# A nanobody against a MoaD/ThiS family protein

How do you hold on to a surface where greasy side chains lie among exposed backbone groups? Burying hydrocarbon is favorable, but a polar group stripped of its water needs a new partner. That was the problem at this site of helices, strands and loops on a MoaD/ThiS family protein from a Gammaproteobacteria bacterium. All structures here were predicted, and every binding outcome was computed from them rather than measured.

The target: MAVVILQSDFARRHTGGQTTLEVNASDYGSLLAVLDRRYPGLAVSLGVGMAVAIDGEIFPTPLLQAVGPDSEVHFLPVIGGG

The starting nanobody: QVKLEESGGGLVQAGGSLRLSCAASGRDASLLTIGWFRQTPGKERELVAAIDSSGSYIHYADSVKGRFTISRDNAKSTVYLQMNSLKPEDTAVYYCAAERPFQPTLYWGPGTQVTVSS

Structure prediction before any mutation:
């Protein structure tokens, strides 16, 4: 199963404090659908000021990206300014 | 705001074909990455195919490779899913979804039913 990594503050607000979530999905779009079903509204919250890293690479539009059973998916805040 | 509307669903015999359309509207609709998902009752949505804004990057689920073709017409802000050699297991509600760059959430259409009879 792929592993989703969330920041502590985000997890406290949206997943009951769980910063590491296991998801059975083969691509980012399906992974996001699973997360939103488990935590209704999570996909909207993840879309605000976040970037996605899949196996250490940041994707501006991750919908097309495959996700493997050993993949790590990080949702990271996008820091403005310079 | 992005609005998506699917069309082209229906009943078809196994081995047959359907073409689904996803019309996108809203500001900068031609910049969207568009995916088709499907869902059977009691199961999670699964990605079927996706195409980036340029049409150059395309992804297919293994279960549909060689049978389904995704394409887009940016002048019409419409993405198509050509579904050939349909099987009963392809029966599902098909949803199109859209993604803006650096906004990792999805806008969803209301869905269209595809039913494949044996």
């Amino acid at each position: 199963m792929a592993v989703v990594i969330l920041q502590s503050d985000f997890a406290r607000r949206h997943t009951g404090g769980q910063t590491t979530l296991e998801v059975n999905a083969s691509d980012y779009g399906s992974l996001l659908a699973v997360l939103d079903r488990r935590y209704p509204g999570l996909a909207v919250s993840l879309g605000v000021g976040m970037a996605v890293a899949i196996d250490g690479e940041i994707f501006p539009t991750p919908l097309l990206q495959a996700v493997g059973p050993d993949s790590e998916v990080h949702f990271l805040p996008v820091i403005g300014g310079g | 705001q992005v609005k998506l509307e699917e069309s082209g669903g229906g009943l078809v015999q196994a081995g047959g074909s359907l073409r689904l359309s996803c019309a996108a509207s809203g500001r900068d609709a031609s910049l969207l990455t568009i995916g088709w998902f499907r869902q059977t009752p009691g199961k999670e949505r699964e990605l079927v195919a996706a195409i980036d804004s340029s049409g150059s990057y395309i992804h297919y689920a293994d279960s549909v490779k060689g049978r389904f073709t995704i394409s887009r017409d940016n002048a019409k802000s419409t993405v198509y899913l050509q579904m050939n050699s349909l099987k009963p297991e392809d029966t599902a509600v098909y949803y199109c979804a859209a993604e803006r760059p650096f906004q990792p959430t999805l806008y969803w259409g209301p869905g269209t039913q595809v039913t494949v009879s044996s």

Numbering runs sequentially along each chain, without an antibody scheme. At each step, a script made swaps in the parent sequence, meaning the best design so far.

## Around the target's Pro60 to Leu64 stretch

The binder was first altered by E99F/R100T in CDR3, and its predicted grip loosened. Its Glu99 had rested against target Thr61, Pro62 and Leu63 and hydrogen-bonded to the Leu63 backbone, while its Arg100 only grazed target Pro60 and Thr61. The variant could not be placed reliably. Losing the glutamate was a plausible cause, though the swaps were not separated.

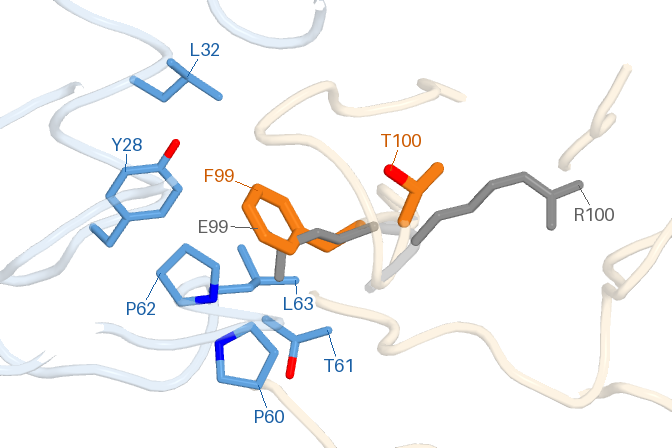
E99F/R100T overlaid on the parent's pose near target Pro60 to Leu63, with old side chains gray, new ones orange and target residues blue. These views use one predicted model apiece and draw its polar contacts as dashes; the text follows the consensus of the predictions, so the two can differ.

Predicted affinity following H59F, in CDR2, was roughly maintained. Histidine and phenylalanine alike only brushed target Leu64, so a greasier ring apparently had little to bury. The swap was not kept.

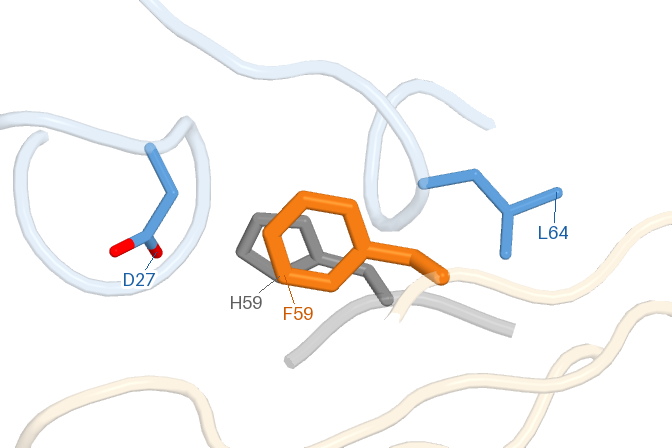
H59F beside target Asp27 and Leu64.

Modelled binding by the G35D variant trailed that of the parent sequence. Gly35, in CDR1, had lain just within reach of target Leu63, and with aspartate no dependable pose emerged. There may have been little room for a side chain, especially a charged one beside a leucine.

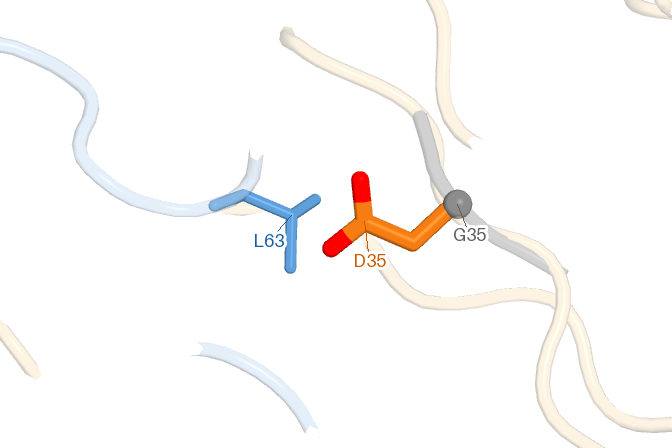
G35D overlaid on the parent's pose, with target Leu63.

Next came Y57D/P101M, which tightened the predicted grip. In CDR2, Asp57 settled against target Leu64, which the tyrosine had only skimmed. In CDR3, Met101 kept the proline's contact with target Thr61 and added Pro60, as suits a longer, flexible, nonpolar chain. Either swap could have been responsible, and both entered the parent sequence.

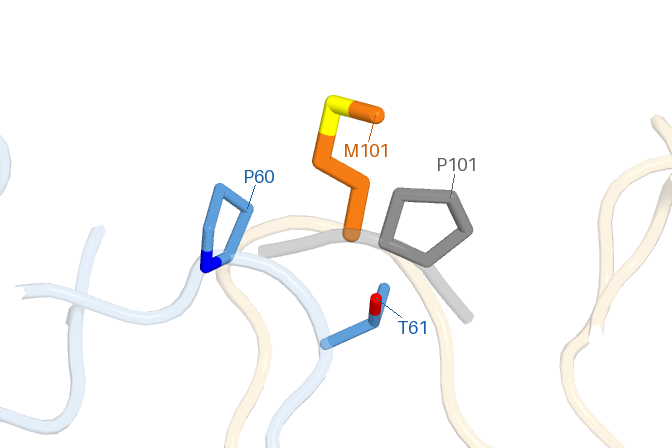
P101M with target Pro60 and Thr61.

## The middle of CDR3 and its surroundings

Following Q103I, computed affinity increased greatly, and the swap was carried forward. The glutamine had leaned on target Val48, whereas the isoleucine met Gly47. Nearby, binder Pro104 gained target Ala51 and binder Thr105 gained target Leu46. I would infer that the branched hydrophobic residue helped seat the surrounding loop, since its own contact was modest.

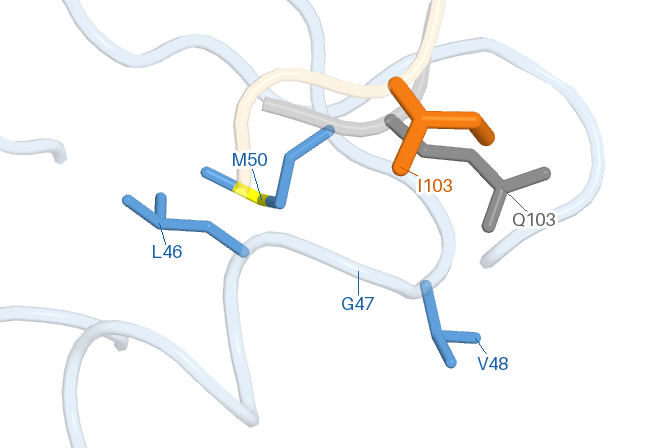
Q103I among target Leu46, Gly47, Val48 and Met50.

Predicted binding by the F102Y variant surpassed that of the parent sequence. Both rings lay against target Pro60, and both residues shared a backbone-to-backbone hydrogen bond with it, but tyrosine also reached target Ile58 and Phe59. No hydrogen bond appeared for the new hydroxyl, so broader hydrophobic packing seemed the likelier benefit. Tyr102 was kept.

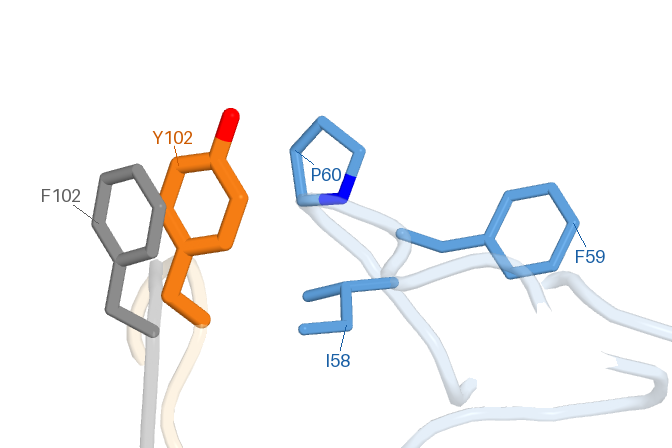
F102Y with target Ile58, Phe59 and Pro60.

The binder was then altered by I34G/T105I, and its modelled grip loosened sharply. In CDR1, position 34 hardly met target Leu63 before or after. Binder Ile105 still touched target Leu46 and Gly47 but lacked the threonine's hydrogen bond to the Ala43 backbone, and binder Tyr102 lost target Ile58 and Phe59. The missing hydroxyl may have mattered, or glycine may have unsettled the nanobody's fold.

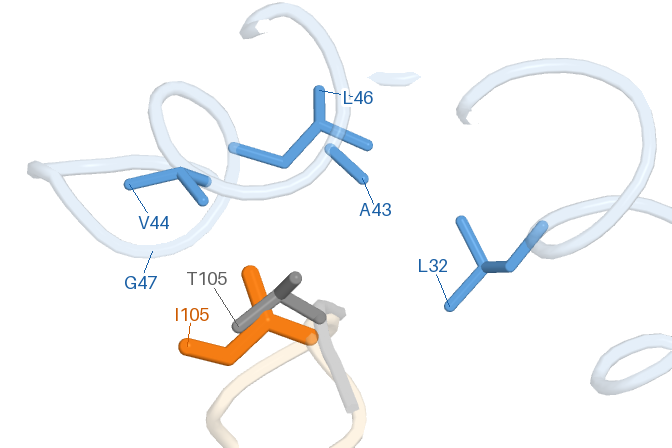
T105I near target Ala43, Leu46 and Gly47.

## Position 99, at the base of CDR3

Predicted affinity following E99W decreased steeply. The nanobody adopted a different pose, with Trp99 against target Leu76 and Pro77 and hydrogen-bonded to the Pro77 backbone. Presumably the bulky indole did not fit where glutamate had met target Thr61, Pro62 and Leu63.

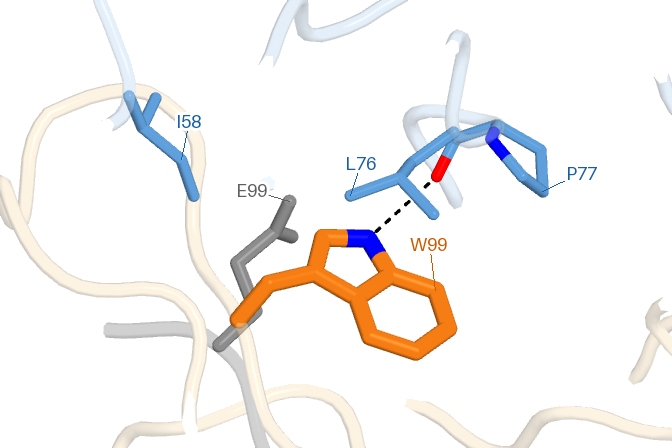
E99W, with the parent overlaid on the variant's pose, near target Ile58, Leu76 and Pro77.

Computed binding by the E99L variant fell far behind that of the parent sequence. Leucine preserved the packing against target Pro62 and Leu63, but gave up Thr61 and the hydrogen bond to the Leu63 backbone. Hydrocarbon alone apparently could not replace a polar partner for that backbone.

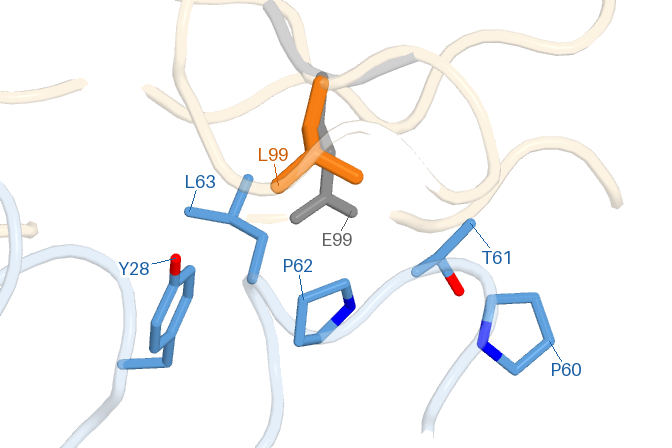
E99L with target Thr61, Pro62 and Leu63.

With E99Q, the predicted grip stayed about as it was. Like leucine, glutamine lost target Thr61, yet it retained the bond to the Leu63 backbone. That comparison suggested that the hydrogen bond mattered more than either the negative charge or the Thr61 contact. The parent sequence kept Glu99.

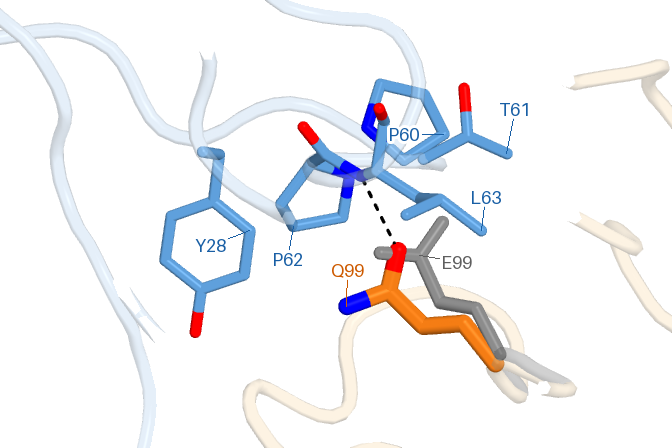
E99Q with target Thr61, Pro62 and Leu63.

## Facing the target's Ile58 to Pro60 loop

Modelled affinity following Y102R decreased relative to the parent sequence. Arginine held both the packing and the backbone bond at target Pro60, but let go of Ile58 and Phe59. A flexible, charged chain was probably a poorer cover for those nonpolar residues.

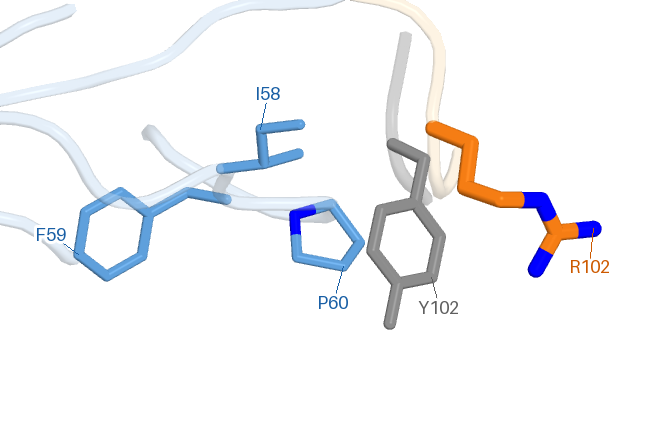
Y102R with target Ile58, Phe59 and Pro60.

Predicted binding by the Y102I variant trailed the parent's by a wide margin. Isoleucine also kept only target Pro60, backbone bond included, so being hydrophobic did not seem sufficient without tyrosine's reach. Binder Trp108 lost target Ala33 too, but the contacts did not clearly explain why isoleucine cost more than arginine.

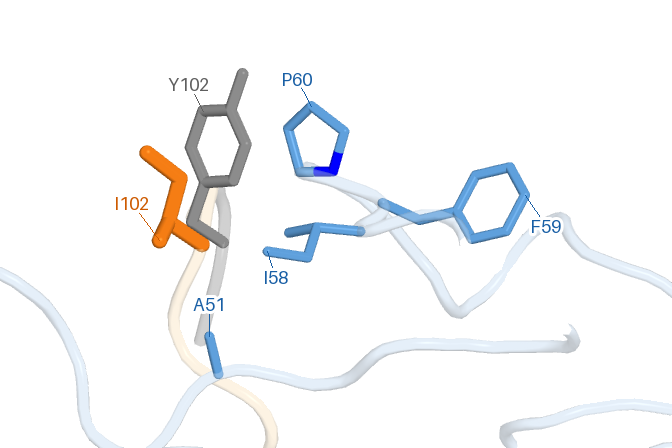
Y102I with target Ala51, Ile58, Phe59 and Pro60.

## Along CDR3, across the target's helices and strands

The pair E99W/T105I greatly loosened the computed grip, and no trustworthy pose was found. It removed two side chains that had hydrogen-bonded to target backbone, at Leu63 and Ala43. E99W had been very costly alone, so the share due to T105I remained unknown.

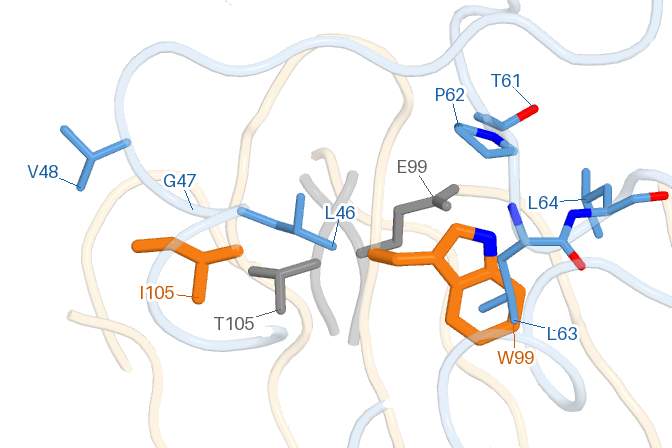
E99W/T105I overlaid on the parent's pose near target Leu46, Gly47, Pro62 and Leu63.

Following T105F, predicted affinity decreased sharply. The ring touched target Ala43, Val44 and Gly47, but could not make threonine's bond to the Ala43 backbone, and binder Tyr102 again came away from target Ile58 and Phe59. Both losses had also accompanied I34G/T105I, suggesting that a small hydroxyl-bearing residue here helped position the loop.

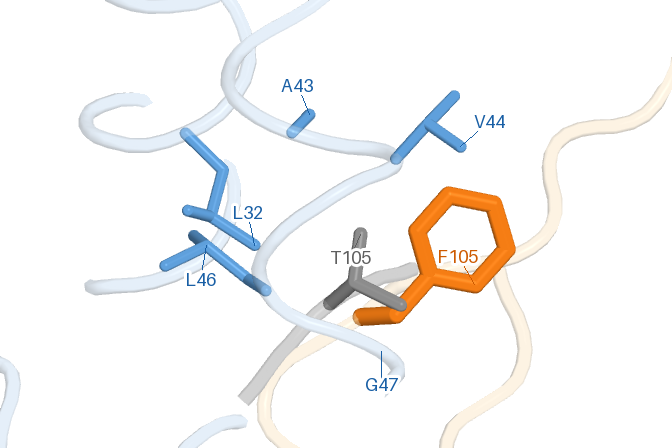
T105F near target Ala43, Val44, Leu46 and Gly47.

Modelled binding by the G35R/Y102P variant fell far short of the parent's, and the complex could not be confidently arranged. Arginine put bulk and charge where glycine had approached target Leu63. Proline removed both the aromatic ring and the backbone NH from the position facing target Ile58 to Pro60. Either could have done the damage.

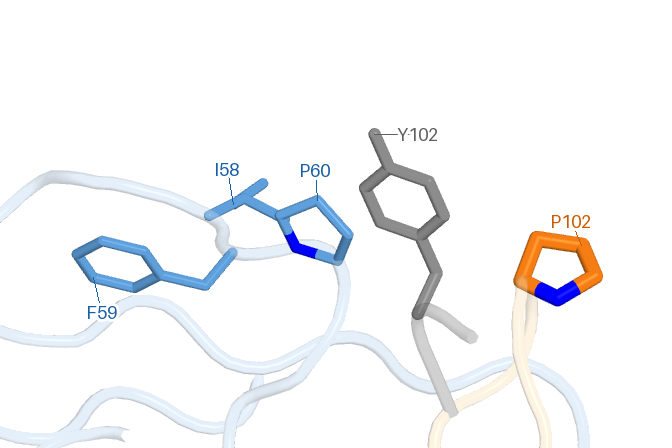
Y102P overlaid on the parent's pose, with target Ile58, Phe59 and Pro60.

The binder was altered by P104Y, and its predicted grip became much weaker. Proline had nestled among target Leu46, Met50, Ala51, Val52 and Phe75, while its backbone hydrogen-bonded to target Tyr28. The variant had no reliable placement, probably because tyrosine overfilled that hydrophobic hollow or released a bend that proline had held.

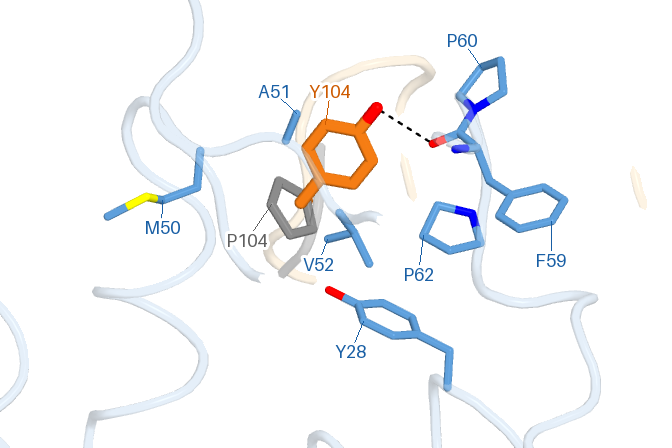
P104Y overlaid on the parent's pose near target Tyr28, Met50, Ala51 and Val52.

Computed affinity following M101W decreased. Tryptophan touched target Thr61 as well as Pro60, where methionine by then touched only Pro60. In the framework, however, Glu44 lost its packing against target Arg37, and binder Trp108 lost target Ala33. The larger ring may have shifted the nanobody at the expense of distant contacts.

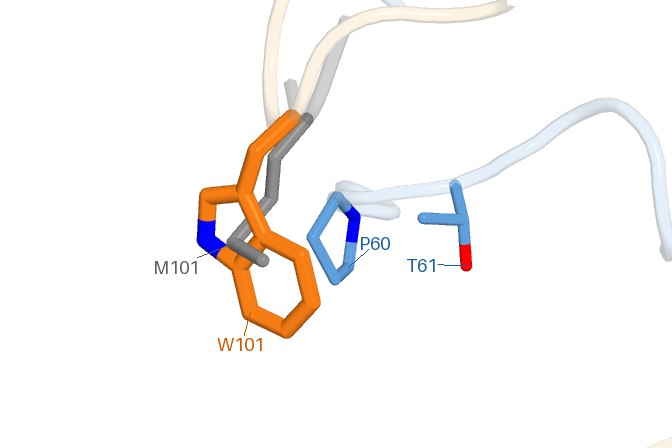
M101W with target Pro60 and Thr61.

Predicted binding by the I103V variant trailed that of the parent sequence. Valine sat against target Gly47, whereas isoleucine in this parent only skirted Leu46 and Gly47, so local contacts did not explain the loss. A backbone hydrogen bond to target Ser30 passed from binder Leu47 to binder Arg45, perhaps reflecting a small change in seating.

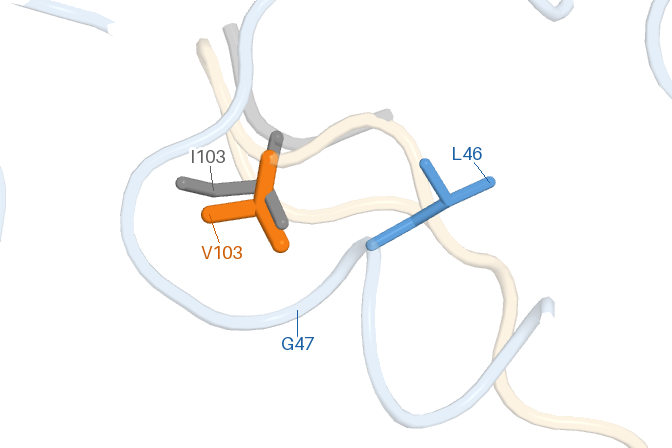
I103V with target Leu46 and Gly47.

## The whole interface

The best design carried Y57D/P101M/F102Y/Q103I. Its predicted binding was far better than that of the starting nanobody, and its interface was modelled with confidence.

Its sequence: QVKLEESGGGLVQAGGSLRLSCAASGRDASLLTIGWFRQTPGKERELVAAIDSSGSDIHYADSVKGRFTISRDNAKSTVYLQMNSLKPEDTAVYYCAAERMYIPTLYWGPGTQVTVSS

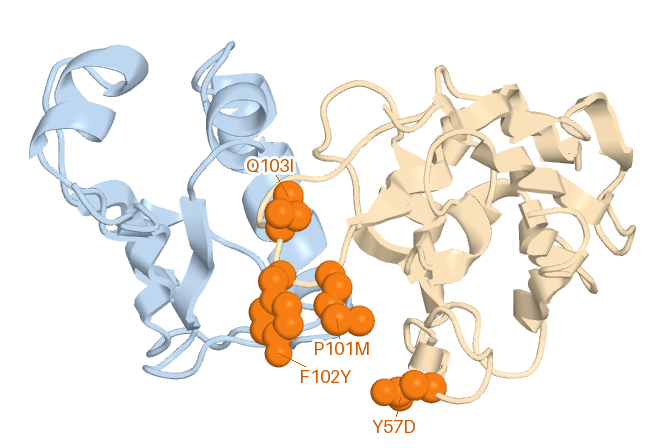
The final complex, with the target pale blue, the binder pale orange and side chains that differ from the start as orange spheres.

So what did this target want? The predictions favored a CDR3 that combined close nonpolar packing with hydrogen bonds to the target's backbone. On the binder, that meant glutamate or glutamine at 99, tyrosine at 102, isoleucine at 103, a compact proline at 104 and threonine's hydroxyl at 105. Asp57 and Met101 were favored as a pair. Framework Phe37, Glu44, Leu47 and Trp108 added contacts, including a salt bridge from Glu44 to target Arg37, but were never varied.

The predictions argued against charged replacements for binder Gly35, hydrophobic residues at 99, arginine or isoleucine at 102, shortening 103 to valine, and large rings at 101, 104 or 105. Above all, they favored adding packing only where the hydrogen bonds to the target's backbone survived.